The binding site on this protein-L-isoaspartate O-methyltransferase family protein posed a mixed chemical problem. A binder had to cover aromatic, methionine and proline side chains, satisfy the backbone of an exposed strand, and accommodate the arginines and lysine around them.

Target sequence: MTIDVSRNLNNGMPSFWARNFEHLDIARGDRVLQVGAGAGYYSAVLAEIVGSAGRVTAVKTDPMLASQAQANLVNWPQVDVISGDGRTVDVGELDVVIVFAGSTHPSRCWLDRLIEGGRLLMPLTDESWRGFLLRVIRRRNRFEASSIGAVSVYPCIGGRDDEAGKHLHAALEGLPPGKVPIRALHIGDLKPDDADNVWFQAAGFWLERAAVEGDAVPSK

Starting minibinder, 85 residues: SEDEQELLTFIFPGNTPEEQLEFFEVALKNVKETIRWYEREIRRLRRRARDRGEDNAEDLARAQRIRDQAIDDKNEIERELRRRR

Predicted complex (target, then binder):
Amino acid sequence: MTIDVSRNLNNGMPSFWARNFEHLDIARGDRVLQVGAGAGYYSAVLAEIVGSAGRVTAVKTDPMLASQAQANLVNWPQVDVISGDGRTVDVGELDVVIVFAGSTHPSRCWLDRLIEGGRLLMPLTDESWRGFLLRVIRRRNRFEASSIGAVSVYPCIGGRDDEAGKHLHAALEGLPPGKVPIRALHIGDLKPDDADNVWFQAAGFWLERAAVEGDAVPSK
Amino acid sequence: SEDEQELLTFIFPGNTPEEQLEFFEVALKNVKETIRWYEREIRRLRRRARDRGEDNAEDLARAQRIRDQAIDDKNEIERELRRRR
Repeated sequence: MTIDVSRNLNNGMPSFWARNFEHLDIARGDRVLQVGAGAGYYSAVLAEIVGSAGRVTAVKTDPMLASQAQANLVNWPQVDVISGDGRTVDVGELDVVIVFAGSTHPSRCWLDRLIEGGRLLMPLTDESWRGFLLRVIRRRNRFEASSIGAVSVYPCIGGRDDEAGKHLHAALEGLPPGKVPIRALHIGDLKPDDADNVWFQAAGFWLERAAVEGDAVPSK
Repeated sequence: SEDEQELLTFIFPGNTPEEQLEFFEVALKNVKETIRWYEREIRRLRRRARDRGEDNAEDLARAQRIRDQAIDDKNEIERELRRRR
């Protein structure tokens, strides 16, 4: 298998993506939304994983970069590179959303499009571009959430709130890199009864901390 | 014990040469801090095993694997920086 887009598309360190993709259970036939991709290398990798029966929709804000990326992906017709705002893009139902840029909050659109068991993987990063890789899994009317590991990611234009970034930095202080004690993601404003359950909140969402008794950890 | 839940550094370097250089400089700082944290954790686990008889073998192996991956990531970041500077 030869994925040879890298000569003209310097996308950095592609081996990291193979490790990250294990946490998404991306399968042949899956419908994937890719937000914040570079010049298309990672789109080709995703295309090989989902195969010809699958679909990758990659979103870039710059129309010229989108056209160039699409042209570079001629060997992967299951990839559709569109221009637009990846945070408001109107696509159908999705098995997987992968975000390639550092944000302080998810888009409502991404969460609304996940099917049952669908997964979102996104970097949640503070003002110094450090944070963790947030994984969200849709379960009926709720979202399970966990930290997959430590991350440094170039920031997402339009996906950052400066105060949220500062609050995230403070919330991460003293924790092991990438080890965040969360269990769920909730959309909407925080209600007073939930205040003790919050690990972090921003821009219409909040992350529920793992229960204190569960944090005391049933270590072996 | 049953699975590997930790994910090592996830990096997206930006689109322009200037953004990529800026990113790799920041990434280098951040990965060094991850290495330092896990080196402290490895020392802590070894002390607890020695001083308190704790069976930390699985936790120690996991911390060592994370630290080693972060070192590999640092070396790759340094190579990228040399290419761009």

The starting binder laid its second helix along target W129, R130, S152 to Y154, P176 and P177. Its third helix met target M13, F16 and R19, while an earlier loop reached target A37 and F100. All structures and binding effects described here were computed, and none was measured.

## Trial 1: V26Q

V26Q, in the second helix, left predicted affinity about level. Valine had rested against target W129. Glutamine kept that contact and hydrogen bonded to the backbone of target S128, perhaps only repaying the cost of removing water from its amide. The starting design remained the running best.

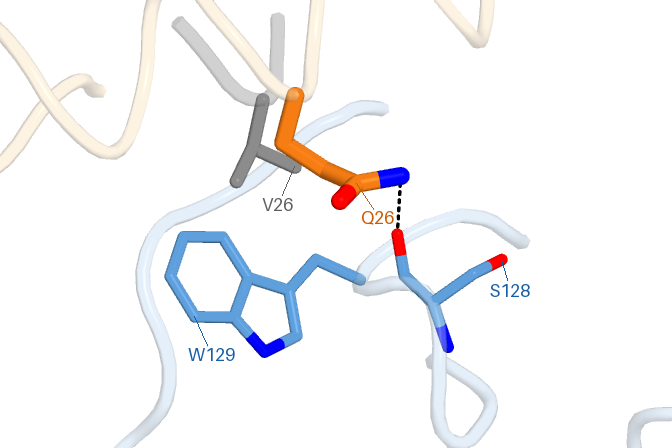
V26Q beside target S128 and W129, with the old side chain gray, the new one orange and target residues blue. Dashes in these pictures mark polar contacts in a single prediction; a bond that most other predictions lack is treated as absent in the text.

## Trial 2: N15I

The loop change N15I brought no clear predicted gain or loss. Asparagine had grazed target G38, and the hydrophobic isoleucine found no steady partner. The binder shifted, and its D73 lost contact with target F16.

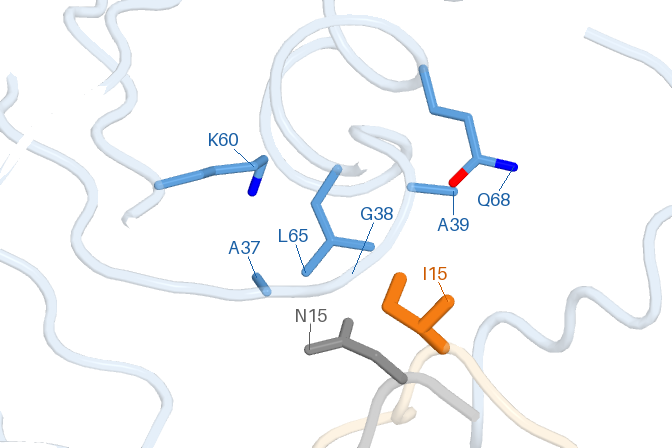
N15I near target A37, G38 and A39.

## Trial 3: E76Q

Predicted affinity held steady with E76Q in the third helix. Glutamate and its neutral counterpart both lay against target M13, suggesting that this contact did not need the charge.

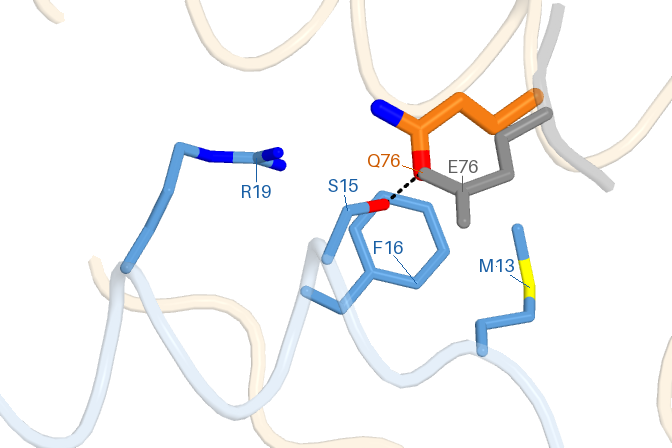
E76Q with target M13, F16 and R19.

## Trial 4: D73S

D73S, also in the third helix, made little difference to predicted affinity. Aspartate had touched target F16 and formed a salt bridge with target R19, and the shorter serine did neither. The bridge may have been worth little because water competes well for surface charges.

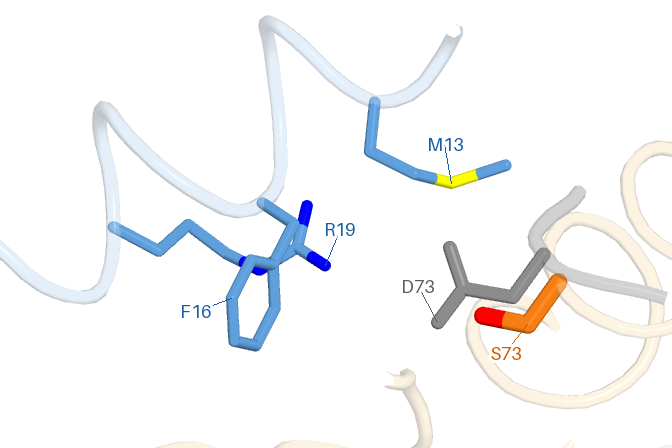
D73S near target M13, F16 and R19.

## Trial 5: F12N

With F12N in the loop, predicted affinity was essentially unchanged. The ring's packing against target A37 and F100 gave way to a hydrogen bond with the F100 backbone, and binder E4 reached target I148. The backbone hydrogen bond to target Y154 survived, possibly cushioning the loss of the ring.

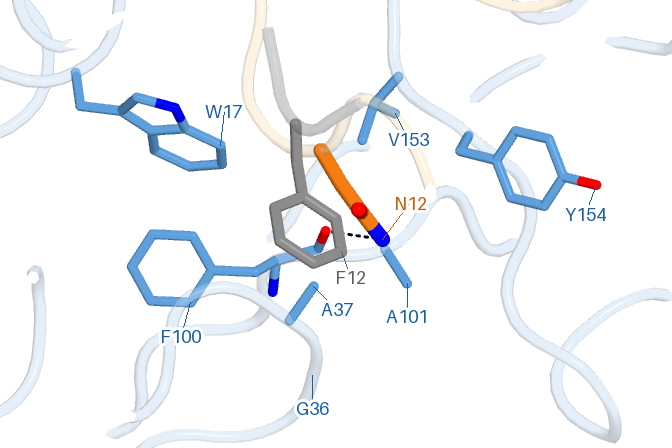
F12N among target A37, F100 and Y154.

## Trial 6: F12L

F12L was likewise predicted to be neutral. Leucine nestled among target W17, Y42, F100 and V153, with backbone hydrogen bonds to target S152 and Y154, while binder L8 paired with the backbone of target A150. This richer set of contacts brought no evident advantage.

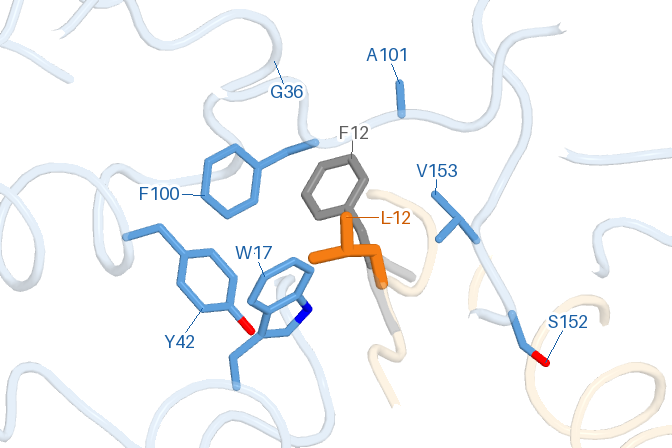
F12L among target W17, Y42, F100 and V153.

## Trial 7: E19W

Predicted affinity fell with E19W in the second helix. Glutamate had lain against target Y154, but the tryptophan variant could not be placed reliably. The indole may have been too bulky, although no dependable contacts were available to confirm that.

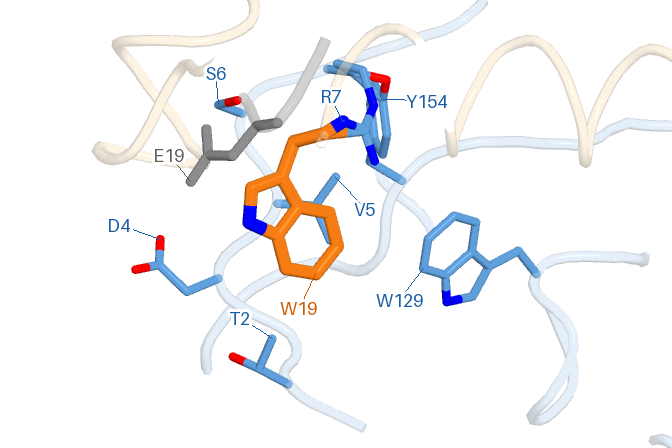
E19W with target W129 and Y154.

## Trial 8: V26A

V26A left predicted affinity much as it was. Alanine still reached target W129, as valine had, so a methyl group appeared sufficient against that ring.

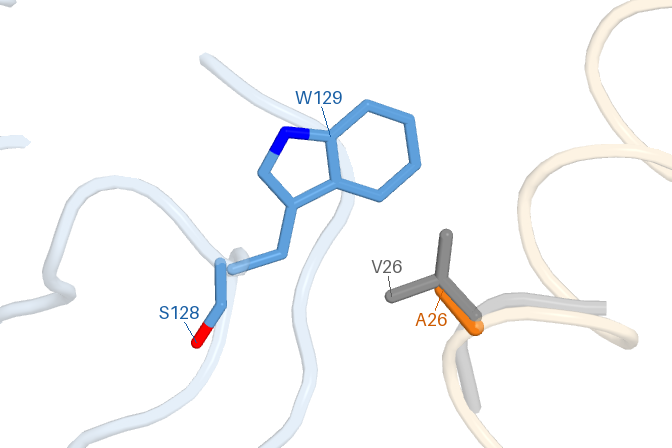
V26A beside target S128 and W129.

## Trial 9: L7F

The loop change L7F neither raised nor lowered predicted affinity appreciably. Leucine had leaned on target R19, whereas phenylalanine met target A150. Binder L8 gained a backbone hydrogen bond to that alanine and binder T34 bonded to target R130, apparently an even exchange.

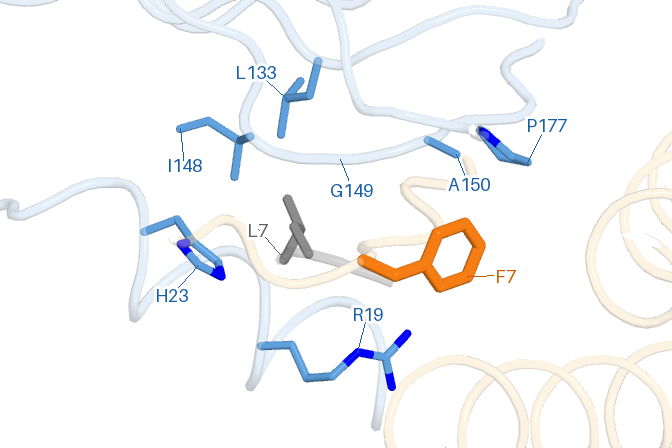
L7F near target R19, H23 and A150.

## Trial 10: N30W

N30W, in the second helix, produced a predicted loss. Asparagine had fitted against target R130 and hydrogen bonded to target S152. Tryptophan left the binding arrangement uncertain, plausibly because it could not reproduce that compact polar fit. The starting design was still the running best.

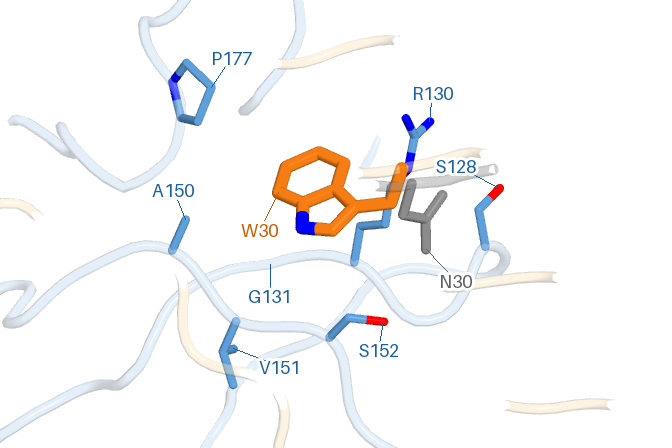
N30W with target S128, R130 and S152.

## Trial 11: E6D/N15G/E33V

E6D/N15G/E33V gave a large predicted gain and became the running best. In the first helix, E6 had only brushed target I148 and K179, whereas the shorter D6 formed a salt bridge with that lysine. In the loop, G15 gave up a marginal contact with target G38 and may have let the backbone turn more freely. In the second helix, V33 settled against target R130, which glutamate had scarcely reached.

The binder also shifted, bringing its L8 onto target V151 and S152 and its I11 onto target V151, while its F23 left target V153. Because the changes came together, none could be credited alone.

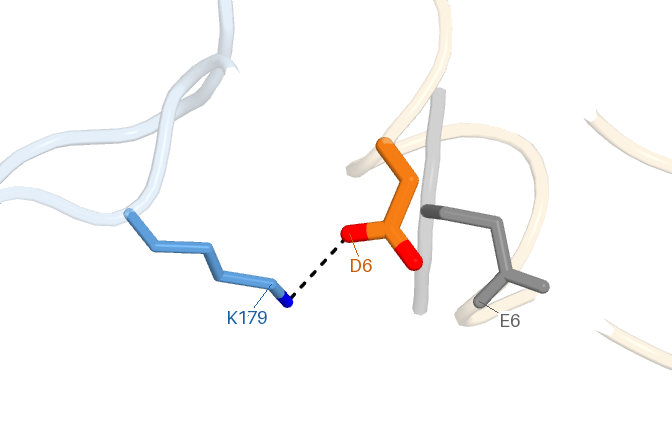
E6D beside target K179, with the old binder laid onto the new pose.

## Trial 12: N30W

On the new running best, N30W caused a large predicted loss. Asparagine here hydrogen bonded to both target S152 and the backbone of target S128, while touching target R130. Tryptophan again yielded no trustworthy placement, reinforcing the inference that this polar niche suited a small amide.

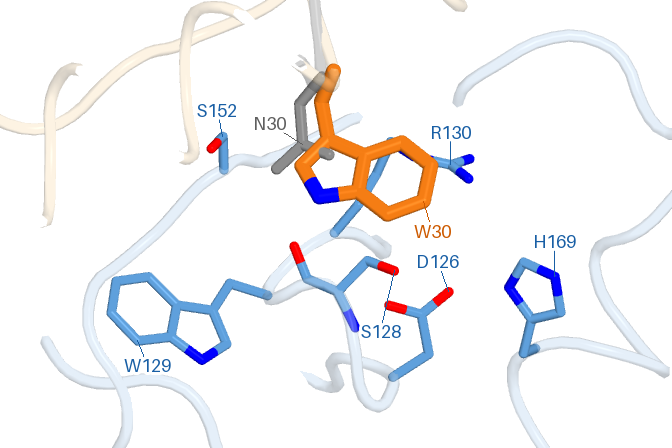
N30W near target S128, R130 and S152, with the variant laid onto the earlier design's pose.

## Trial 13: E4L/F12L/I77Y

Predicted affinity fell sharply with E4L/F12L/I77Y. In the first helix, position 4 traded a salt bridge with target R19 for packing against target A44 and W76. Loop position 12 skimmed target N10 instead of V5, and Y77 in the third helix met target M13, where isoleucine had lacked a steady partner. The binder adopted a different pose, so the lost bridge was only one possible cause.

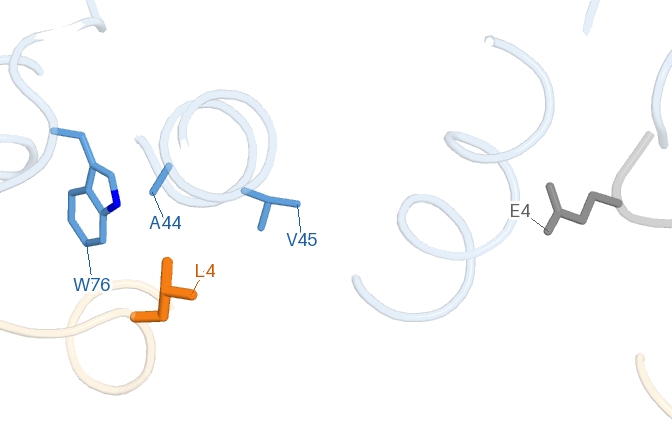
E4L near target A44, V45 and W76, with the old binder laid onto the new pose.

## Trial 14: Q69R

Predicted affinity rose with Q69R in the third helix, and the change was carried forward. Glutamine had made no steady contact in the running best, and arginine sat near target R19, a pairing of like charges that did not explain the gain. Elsewhere, binder E22 acquired a hydrogen bond to target Y154 and binder I11 left target V151, so the benefit may have been indirect.

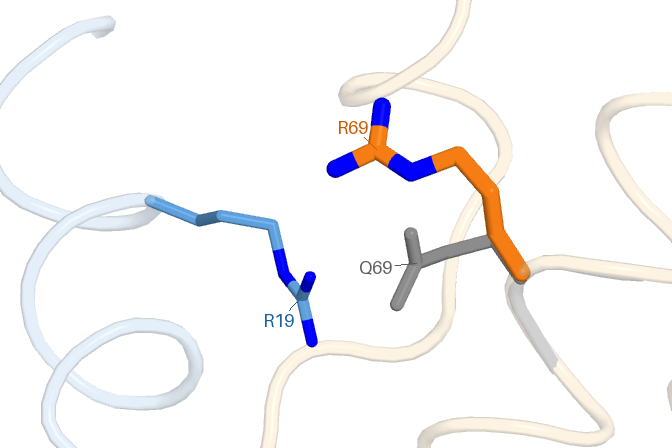
Q69R beside target R19, with the old binder laid onto the new pose.

## Trial 15: V26L

V26L brought a large predicted loss. Valine had sat against target W129, while the leucine variant had no reliable pose. Since alanine and the longer glutamine had both been tolerated, size alone was an unlikely explanation. Leucine's branching farther from the backbone may have fitted poorly, or the shifted interface may have become less forgiving.

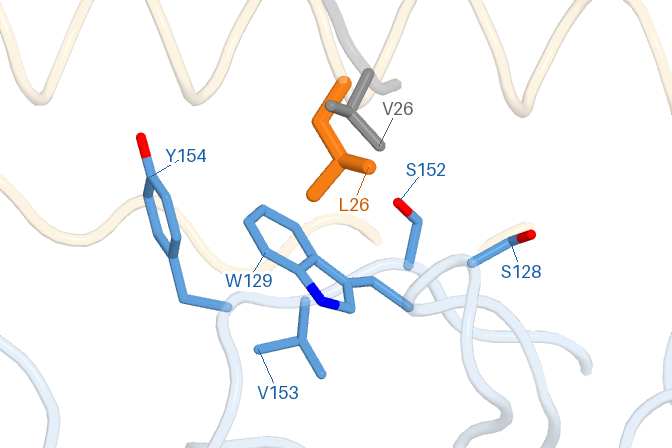
V26L with target W129, S152 and Y154.

## Trial 16: F24L

F24L, in the second helix, delivered a predicted gain and joined the running best. Both side chains contacted target M13, but the smaller leucine may have let its neighbors settle closer. Binder I11 gained a backbone hydrogen bond to target Y154, binder F12 replaced P13 against that tyrosine, and binder F23 regained target V153.

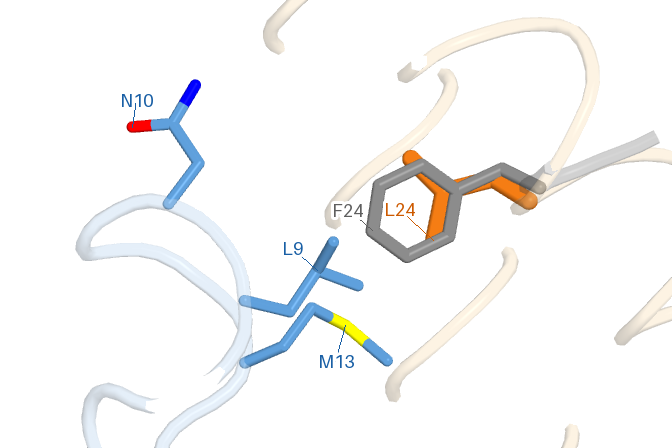
F24L near target L9, N10 and M13.

## Trial 17: E80K

The third-helix charge reversal E80K lowered predicted affinity. Glutamate had only grazed target G12, and lysine only grazed target L9, so direct contacts explained little. Binder F12 lost its backbone hydrogen bond to target Y42, which may have contributed.

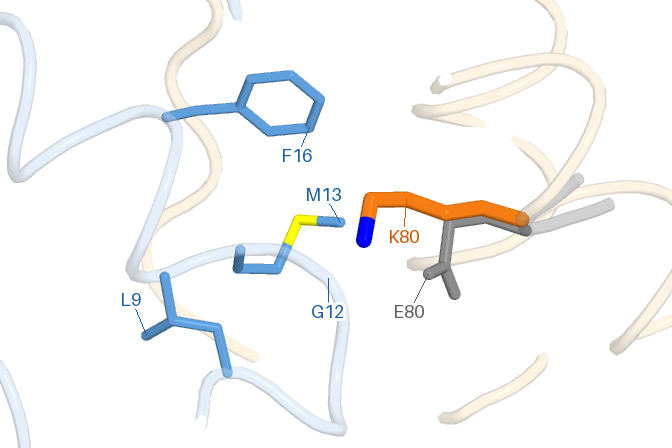
E80K near target L9, G12 and M13.

## Trial 18: E76K

E76K resulted in a predicted loss. Glutamate had rested on target F16, whereas lysine found no lasting contact. The binder shifted and, despite some new contacts, its F10, I11 and F12 lost their respective interactions with target F16, F100 and Y42. Glutamine had been tolerated earlier, so lysine's positive charge or length seemed a likelier cause than removal of the acid.

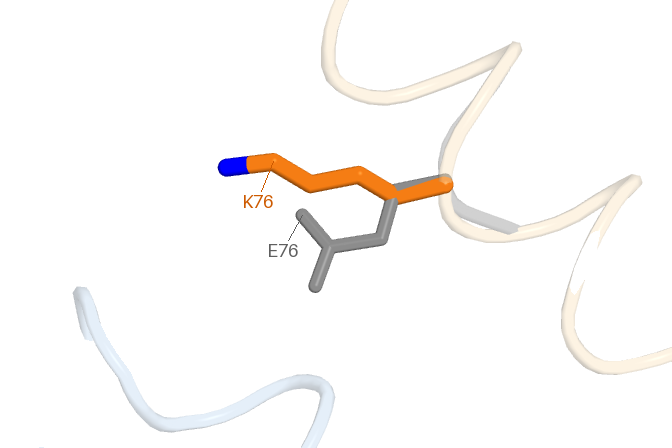
E76K, with the old binder laid onto the new pose and no target residue close enough to draw.

## The overall best design

The best design carried E6D/N15G/F24L/E33V/Q69R. Its predicted affinity was far above that of the start, and its interface was modelled with confidence.

Final sequence: SEDEQDLLTFIFPGGTPEEQLEFLEVALKNVKVTIRWYEREIRRLRRRARDRGEDNAEDLARAQRIRDRAIDDKNEIERELRRRR

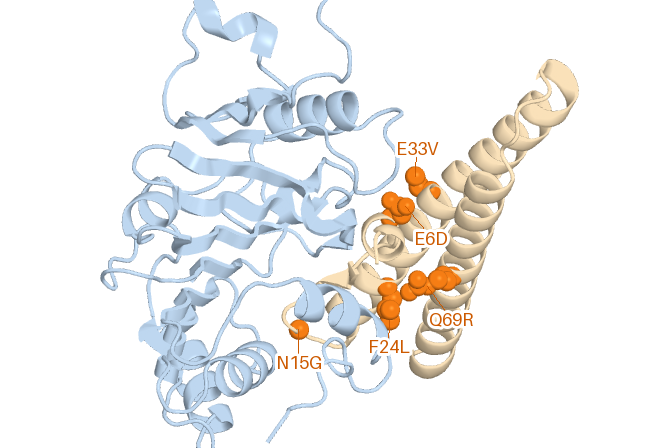
The final complex, with the target pale blue, the binder pale orange and side chains that differ from the start as orange spheres.

## What the target wanted

The predictions favored a short binder strand, T9 to I11, whose backbone paired with target A150, S152 and Y154. Its hydrophobic F10 covered target F16, and its I11 met target W17, F100 and V153. In the first helix, acidic E2 and D6 complemented target K179, although D6 was tested only together with G15 and V33.

Along the second helix, the favored pattern was E19, E22 and F23 around target Y154, leucine at 24 against target M13, and a compact valine at 26 against target W129. A small hydrogen-bonding amide at 30 linked target S128, R130 and S152, binder V33 lay against that arginine, and the binder's aromatic W37 and Y38 covered target P177. In the third helix, arginine was preferred at 69 for reasons the contacts left unclear.

The predictions argued against tryptophan at binder positions 19 and 30, leucine at 26, lysine at 76 and 80, and the combination E4L/F12L/I77Y.